Minibinder variants against an ABM domain-containing protein

The target was an ABM domain-containing protein from a Chloroflexota bacterium.

Target sequence: MIVRALRLRVARPRVATFNALMRRQLALMREQPGLIYVRLARRILGDGGEEAILFEEWADADSLYAWVGPRLTEPRLVAGARELTEEIAVAHYEMLPEEGERDDAVDDQLPADVATPEFEGRAPGG

Starting minibinder sequence: SKEEEVKEIVEDVEAAFNASEPNADAEDIELMEDLINIVADLLEKYGGEDPDLRKFIEDKLKEMKRKLKEVKQ

Backbone model:
């Protein structure tokens, strides 16, 4: 299983619009084959802006590639959402076994160069 | 200025609204309604202070409502 996290930063004036777009984002993602879990979390920053984490759990690499396309470091967001962000970072994690799980030989790892976070600059106009 | 800031917010909402309009499904329509409500709230909050700003927001809101009505038909 693969965890994909988008960390997004949104300035205060754009928070309401961004949150509306993210409701649509979650609705679209719930329809994706191989997505096990998706959730949006946030914290409110001192200036009233927000940092959000879009947490995604994918069954396997094939399902994740089908969602994102060949370049996993690209954010996949509903139209308009990307432009409202100041920063986007994409990171991937292997799900580690919990206590009591057997050490199975199944390996569904991503290429090492995809595991590095990639920051995207500010949205236009902002 | 506050007027410029509010206009930028309205323009951001309009851009997201227009991006959702082509081939809108039921979820897109819900988003478009939410975006209209954001603009309506801005009109209520800021529209009483500046007649030019009020007219700007009212014109955008009217256009968005017209487009949504067409999409729903």
């Amino acid at each position: 299983m693969i965890v994909r996290a988008l960390r997004l930063r949104v300035a205060r004036p754009r928070v309401a619009t961004f949150n509306a777009l993210m409701r649509r984002q979650l609705a679209l993602m719930r329809e994706q084959p191989g997505l096990i879990y998706v959730r949006l979390a946030r914290r409110i920053l001192g200036d009233g802006g927000e940092e959000a984490i879009l947490f995604e759990e994918w069954a396997d690499a094939d399902s994740l590639y089908a969602w994102v396309g060949p370049r996993l470091t690209e954010p996949r967001l509903v139209a308009g959402a990307r432009e409202l962000t100041e920063e986007i970072a994409v990171a991937h994690y292997e799900m580690l076994p919990e206590e009591g799980e057997r050490d199975d030989a199944v390996d569904d790892q991503l290429p090492a160069d995809v595991a590095t976070p990639e920051f995207e600059g500010r949205a236009p106009g902002g | 200025s506050k007027e410029e800031e509010v206009k930028e917010i309205v323009e951001d909402v309009e851009a997201a609204f227009n991006a959702s309009e082509p081939n809108a499904d039921a979820e897109d329509i819900e988003l478009m309604e939410d975006l209209i409500n954001i603009v309506a709230d801005l009109l209520e909050k800021y529209g009483g202070e500046d007649p030019d700003l009020r007219k700007f927001i009212e014109d955008k809101l009217k256009e968005m409502k017209r487009k949504l009505k067409e999409v729903k038909q």

All structures here were computer models of binder and target together, and all binding outcomes were predicted from them rather than measured.

The first variant combined S20H in the binder's first helix with E27I in its second. S20 had no stable contact with the target, while E27 lay against target R24 and A27. Modelled in complex with the target, this variant was seemingly a much stronger binder than the starting design, and it became the current lead. H20 rested on target V78 and hydrogen-bonded to the backbone of target A79, and I27 kept both of the glutamate's contacts. The new hold on a target loop was a plausible source of the gain, but the two mutations came together, so neither could be credited alone.

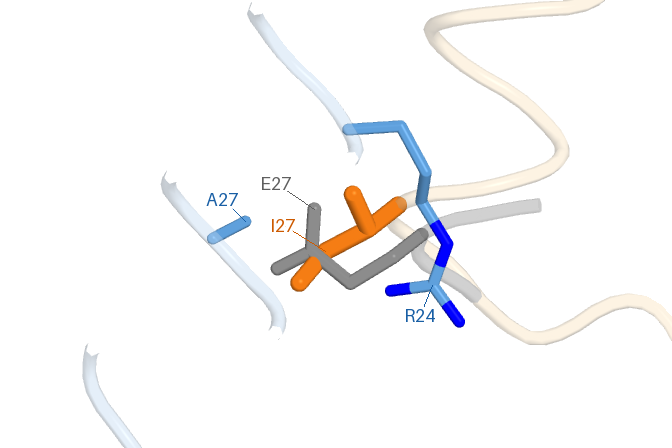
Binder mutation E27I beside target R24 and A27, with the old side chain in gray, the new one in orange and the target's residues in blue. In every panel, a dashed line is a polar contact in that particular model; the description keeps to bonds found in a majority of the models.

The next variant paired D12A with I27M. In the current lead, D12 on the first helix formed a salt bridge with target R14 and touched target L84, and I27 met target R24 and A27. With both mutations introduced, the predicted affinity fell sharply. The binder could not be placed on the target with confidence, so there were no new contacts to interpret. Alanine cannot pair with arginine, which may have mattered, although the more flexible methionine could also have contributed.

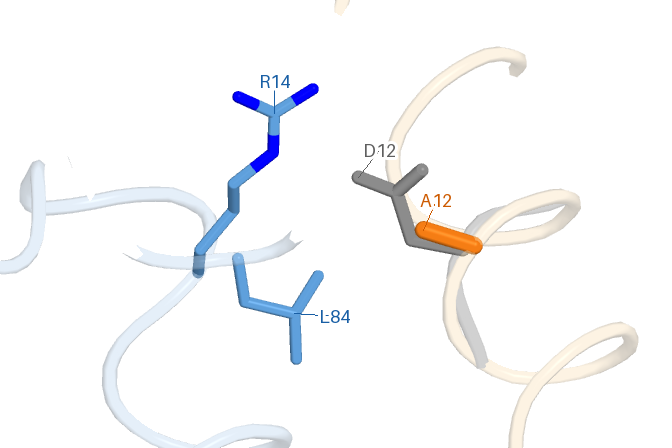
Binder mutation D12A near target R14 and L84, with the variant laid onto the earlier design's pose.

V13A shortened a first-helix side chain that had sat against target T17. What it did in the prediction was boost binding, and it joined S20H and E27I in the current lead. A13 only grazed T17, so added contact did not explain the gain. Alanine favors a helix more than the branched valine does, and its smaller size may also have let the helix settle more comfortably against the target.

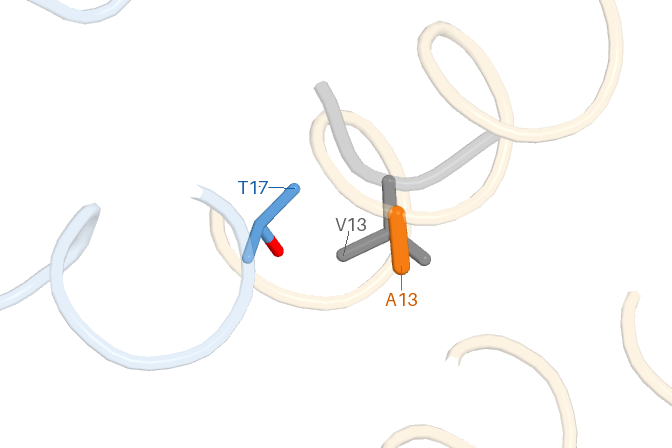
Binder mutation V13A beside target T17.

I9V and D25W were made together. I9 on the first helix had leaned on target P13, and D25, in the loop following that helix, had formed a salt bridge with target R24. With these mutations, the modelled binder appeared to bind far less tightly, and neither was kept. V9 still reached P13, as binder E8 now did too, but W25 found no lasting partner on the target. Trading a charge pair for an unused aromatic ring was a likely cost, though its effect could not be separated from that of the smaller side chain at position 9.

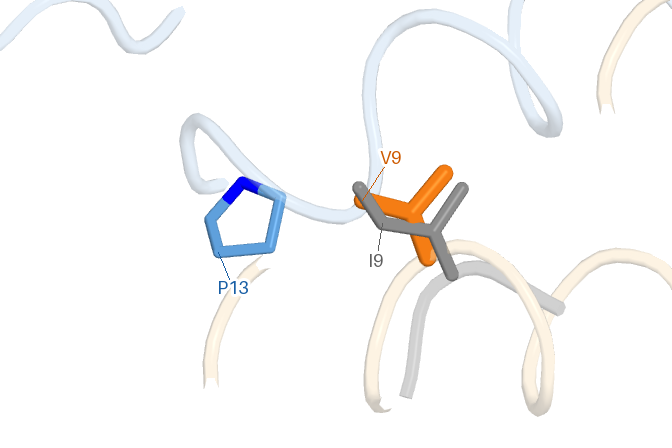
Binder mutation I9V beside target P13.

L31F put an aromatic ring on the second helix, where leucine had nestled against target A20, L21 and R24. For this variant, computed affinity fell far below that of the current lead. F31 touched the same residues, but the surrounding interface suffered: binder H20 no longer packed against target A79, and target R24 lost both its salt bridge with binder D25 and its contact with binder I27. The ring was probably too bulky for the site and displaced its neighbors.

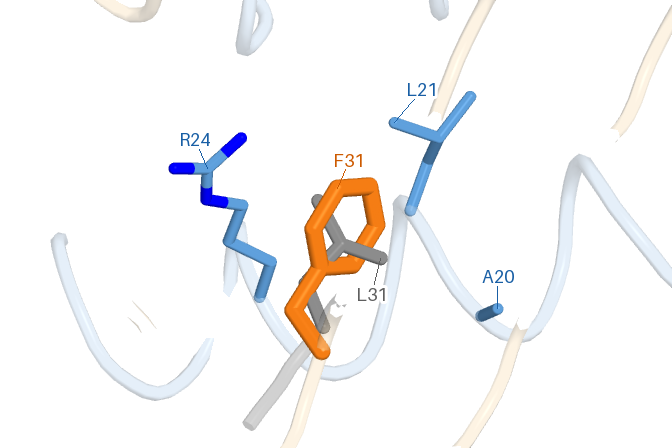
Binder mutation L31F among target A20, L21 and R24.

L31Y replaced the same leucine, with its contacts to target A20, L21 and R24, by a ring carrying a hydroxyl group. In the modelled complex, this variant was seemingly a much weaker binder than the current lead. Y31 kept the leucine's partners, but binder H20 let go of target V78 and A79. Binder E21 took over the contact with V78 and the hydrogen bond to the A79 backbone, and binder L35 came against target A20. This exchange suggested that the binder had shifted to make room, so both aromatic residues appeared to fit less well than leucine.

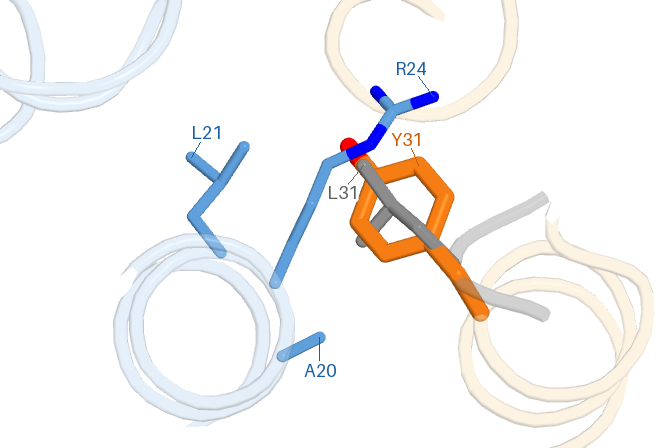
Binder mutation L31Y among target A20, L21 and R24.

M32F changed the next residue along the second helix, a methionine that made no consistent contact with the target. With M32F introduced, the predicted affinity rose, and the current lead now carried V13A, S20H, E27I and M32F. F32 had no regular target partner either, so its contacts did not account for the result. One possibility was that the rigid hydrophobic ring improved packing within the binder and steadied the binding face.

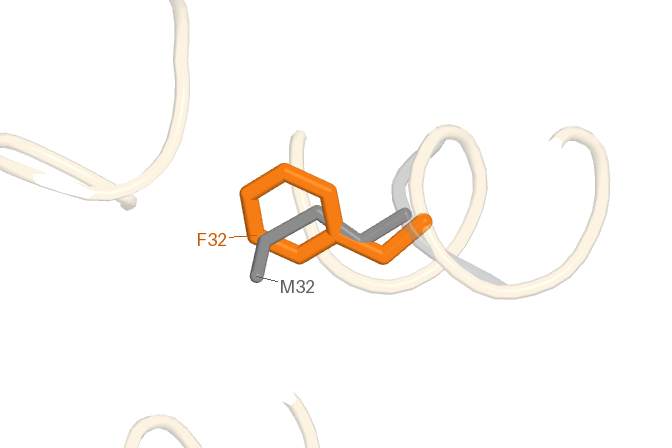
Binder mutation M32F, with no target residue close enough to be drawn.

H20Y replaced the histidine that lay against target V78 and A79 and hydrogen-bonded to the A79 backbone. Its predicted effect was to reduce binding, so histidine stayed. Y20 preserved the hydrogen bond and the contact with A79, but left V78 and reached target L21 and R24. Binder A19 also parted from A79, and binder D25 and I27 lost their interactions with R24. The longer side chain seemed able to bond to the loop only at the price of disturbing nearby contacts.

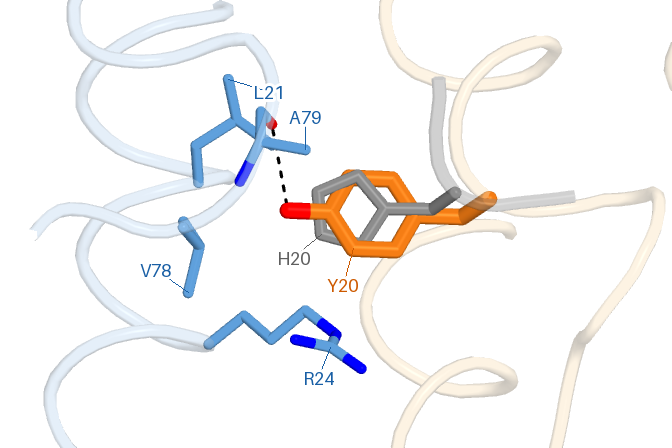
Binder mutation H20Y with target L21, R24, V78 and A79.

H20F exchanged the same histidine, packed against target V78 and A79 and bonded to the latter's backbone, for a nonpolar ring. With H20F, the binder appeared in the model to bind much less tightly than the current lead. F20 touched target L21, V78 and A79 but made no hydrogen bond. The contact of binder A19 with A79 and the salt bridge from binder D25 to target R24 were gone as well. Since tyrosine kept the hydrogen bond and fared less badly, the position probably needed a hydrogen-bond donor as well as a compact ring.

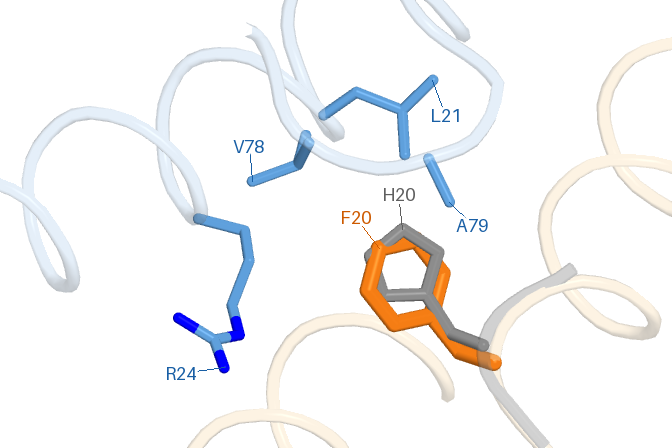
Binder mutation H20F with target L21, R24, V78 and A79.

I38L moved the branch point of a second-helix side chain that had rested on target A16. For this variant, predicted affinity relative to the current lead fell steeply. L38 still touched A16, and the only interaction lost was the distant salt bridge between binder D25 and target R24. The local contacts did not explain so large a drop, although a different side-chain shape might have altered how the whole helix sat.

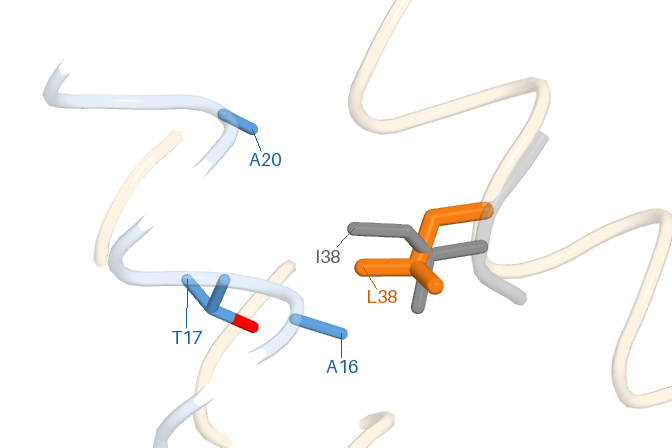
Binder mutation I38L near target A16, T17 and A20.

D28E lengthened an acidic residue on the second helix that had both packed against target R24 and formed a salt bridge with it. Modelled with the target, the variant was seemingly a weaker binder, and it was not carried forward. E28 retained both interactions and binder H20 gained a contact with target L21, but binder D25 lost its own salt bridge to R24. The extra methylene group may have held the arginine where the two acidic residues could no longer share it.

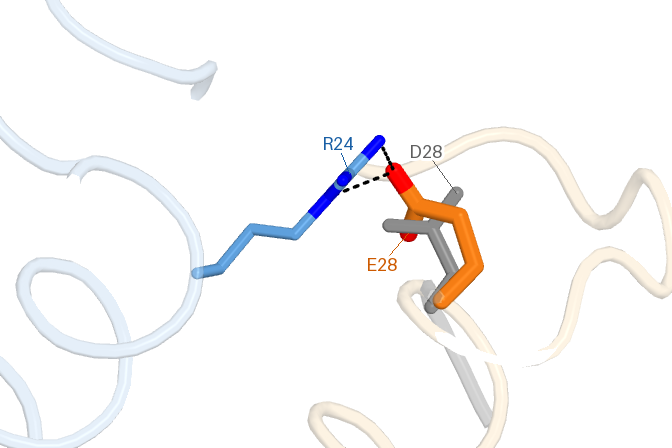
Binder mutation D28E beside target R24.

Another variant carried I27L and L35W, both on the second helix. I27 had been in contact with target R24, while L35 had only brushed target T17 and A20. With the pair introduced, computed affinity fell by a wide margin, and the current lead was unchanged. The model gave no reliable bound arrangement. Tryptophan may have been too large for the gap facing the target helix, but the mutation at position 27 could not be ruled out as a cause.

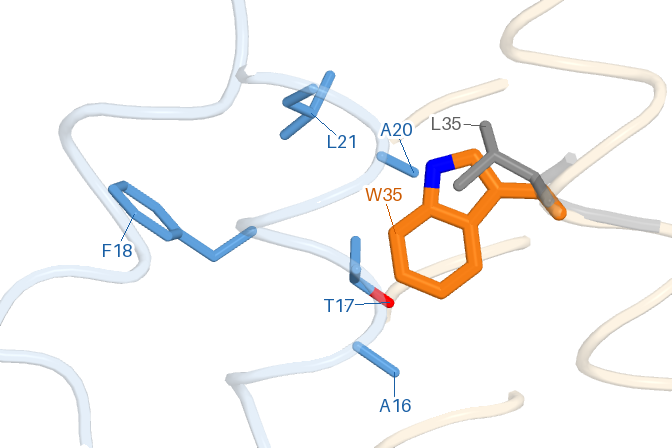
Binder mutation L35W near target A16, T17, F18, A20 and L21, with the variant laid onto the earlier design's pose.

D12N was combined with H20S, which restored the starting serine. D12 had touched target R14, T17 and L84 and formed a salt bridge with R14, and H20 had held the target loop at V78 and A79. What these mutations did was greatly reduce predicted binding. N12 stayed against L84 and hydrogen-bonded to the backbone of target P13 but had no salt bridge, and S20 made no persistent target contact. Binder L35 moved against T17, while binder A19 lost A79 and binder D25 lost its pairing with target R24. Giving up both the charge at position 12 and the hold on the loop likely caused the drop, in unknown proportions.

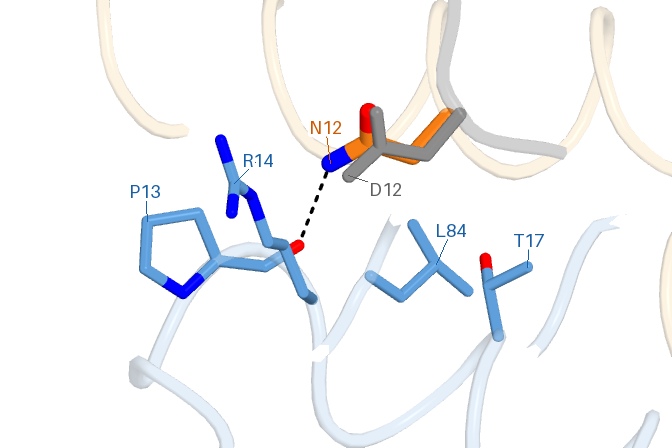
Binder mutation D12N with target P13, R14, T17 and L84.

E5R and E8K reversed two charges early in the first helix. Both glutamates had touched target P13, with E5 forming a salt bridge to target R12 and E8 to target R14. With these mutations, the binder was predicted to bind far less tightly than the current lead. Neither R5 nor K8 stayed in contact with the target. The target's arginines presumably repelled the new positive charges, although the variant did not show which reversal mattered more.

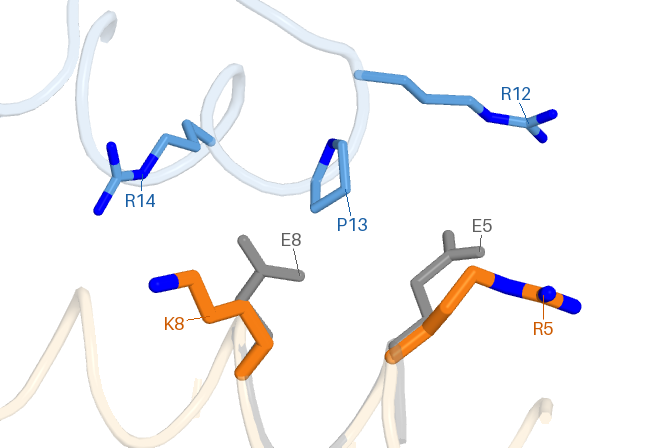
Binder mutations E5R and E8K near target R12, P13 and R14.

L35K placed a positive charge on the second helix, where leucine had made only light contact with target T17 and A20. For this variant, expected affinity fell sharply relative to the current lead, and the binder's position on the target was uncertain. Lysine may have been poorly tolerated in a partly enclosed spot near an arginine-rich surface, or the leucine may have supplied hydrophobic packing that the binder itself needed.

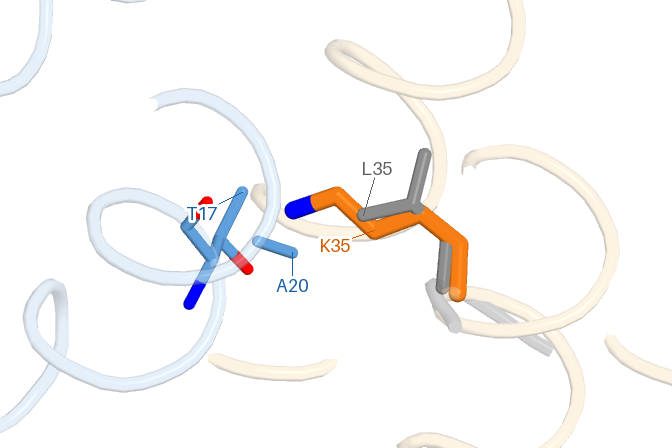
Binder mutation L35K near target T17 and A20, with the variant laid onto the earlier design's pose.

L35T gave the same position, just within reach of target T17 and A20, a small uncharged polar side chain. As modelled, this variant was seemingly a much weaker binder, and leucine was retained. Again no dependable complex emerged, so contacts offered no explanation. Because threonine carries no charge, the simplest reading of both single mutations was that leucine's hydrophobic bulk mattered more than its faint target contact suggested. Threonine's lower preference for helices may have added to the cost.

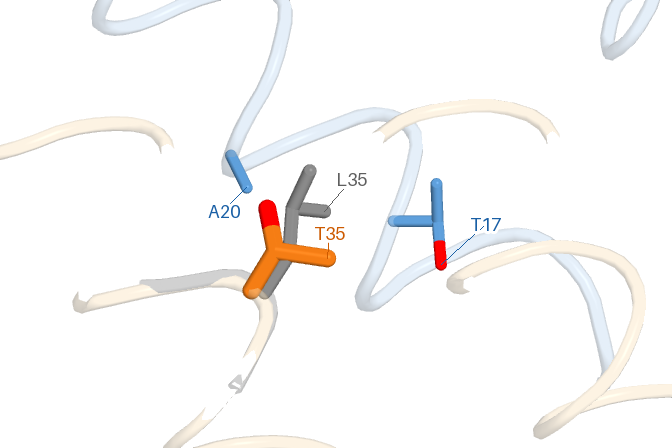
Binder mutation L35T near target T17 and A20, with the variant laid onto the earlier design's pose.

The best design overall carried V13A, S20H, E27I and M32F. It was predicted to bind far better than the starting design, and its interface was modelled with confidence.

Final minibinder sequence: SKEEEVKEIVEDAEAAFNAHEPNADAIDIELFEDLINIVADLLEKYGGEDPDLRKFIEDKLKEMKRKLKEVKQ

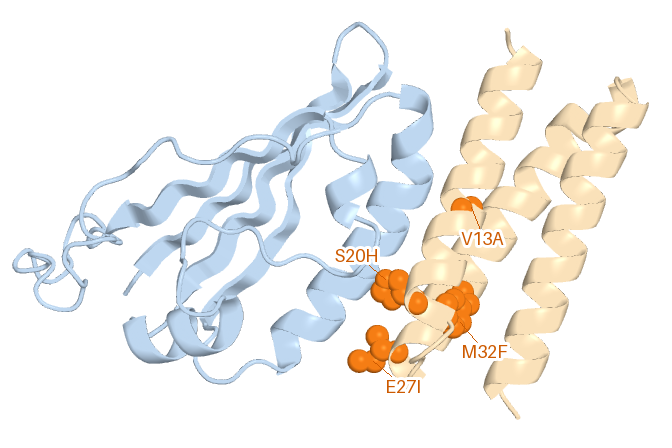
The whole final complex, with the target in pale blue, the binder in pale orange and the side chains changed by V13A, S20H, E27I and M32F as orange spheres.

Taken together, the predictions favored a binder that met the target's arginines with acidic side chains. Binder E5 paired with target R12, binder E8 and D12 with target R14, binder D34 with target R23, and binder D25 and D28 with target R24, aspartate being preferred to glutamate at position 28. Aliphatic residues supplied much of the packing: binder I9 on target P13, binder A16 on target L21, binder A19 on target A79, binder I27 on target R24, binder L31 among target A20, L21 and R24, and binder I38 on target A16. At binder position 20, the predictions favored histidine, a compact ring that could both lie against the target loop and hydrogen-bond to its backbone. They also preferred alanine at binder position 13, phenylalanine at 32 and leucine at 35, although these made little or no contact with the target.

The predictions argued against aromatic rings at binder position 31, larger rings at 20, lysine or threonine at 35, and even the conservative change to leucine at 38. Every variant that removed or reversed the charge of binder E5, E8, D12 or D25 was predicted to bind much more weakly, though each carried two mutations. Several disfavored side chains kept their own target partners while contacts elsewhere disappeared, most often the salt bridge from binder D25 to target R24, so the favored residues tended to be those that fitted without disturbing the rest of the interface.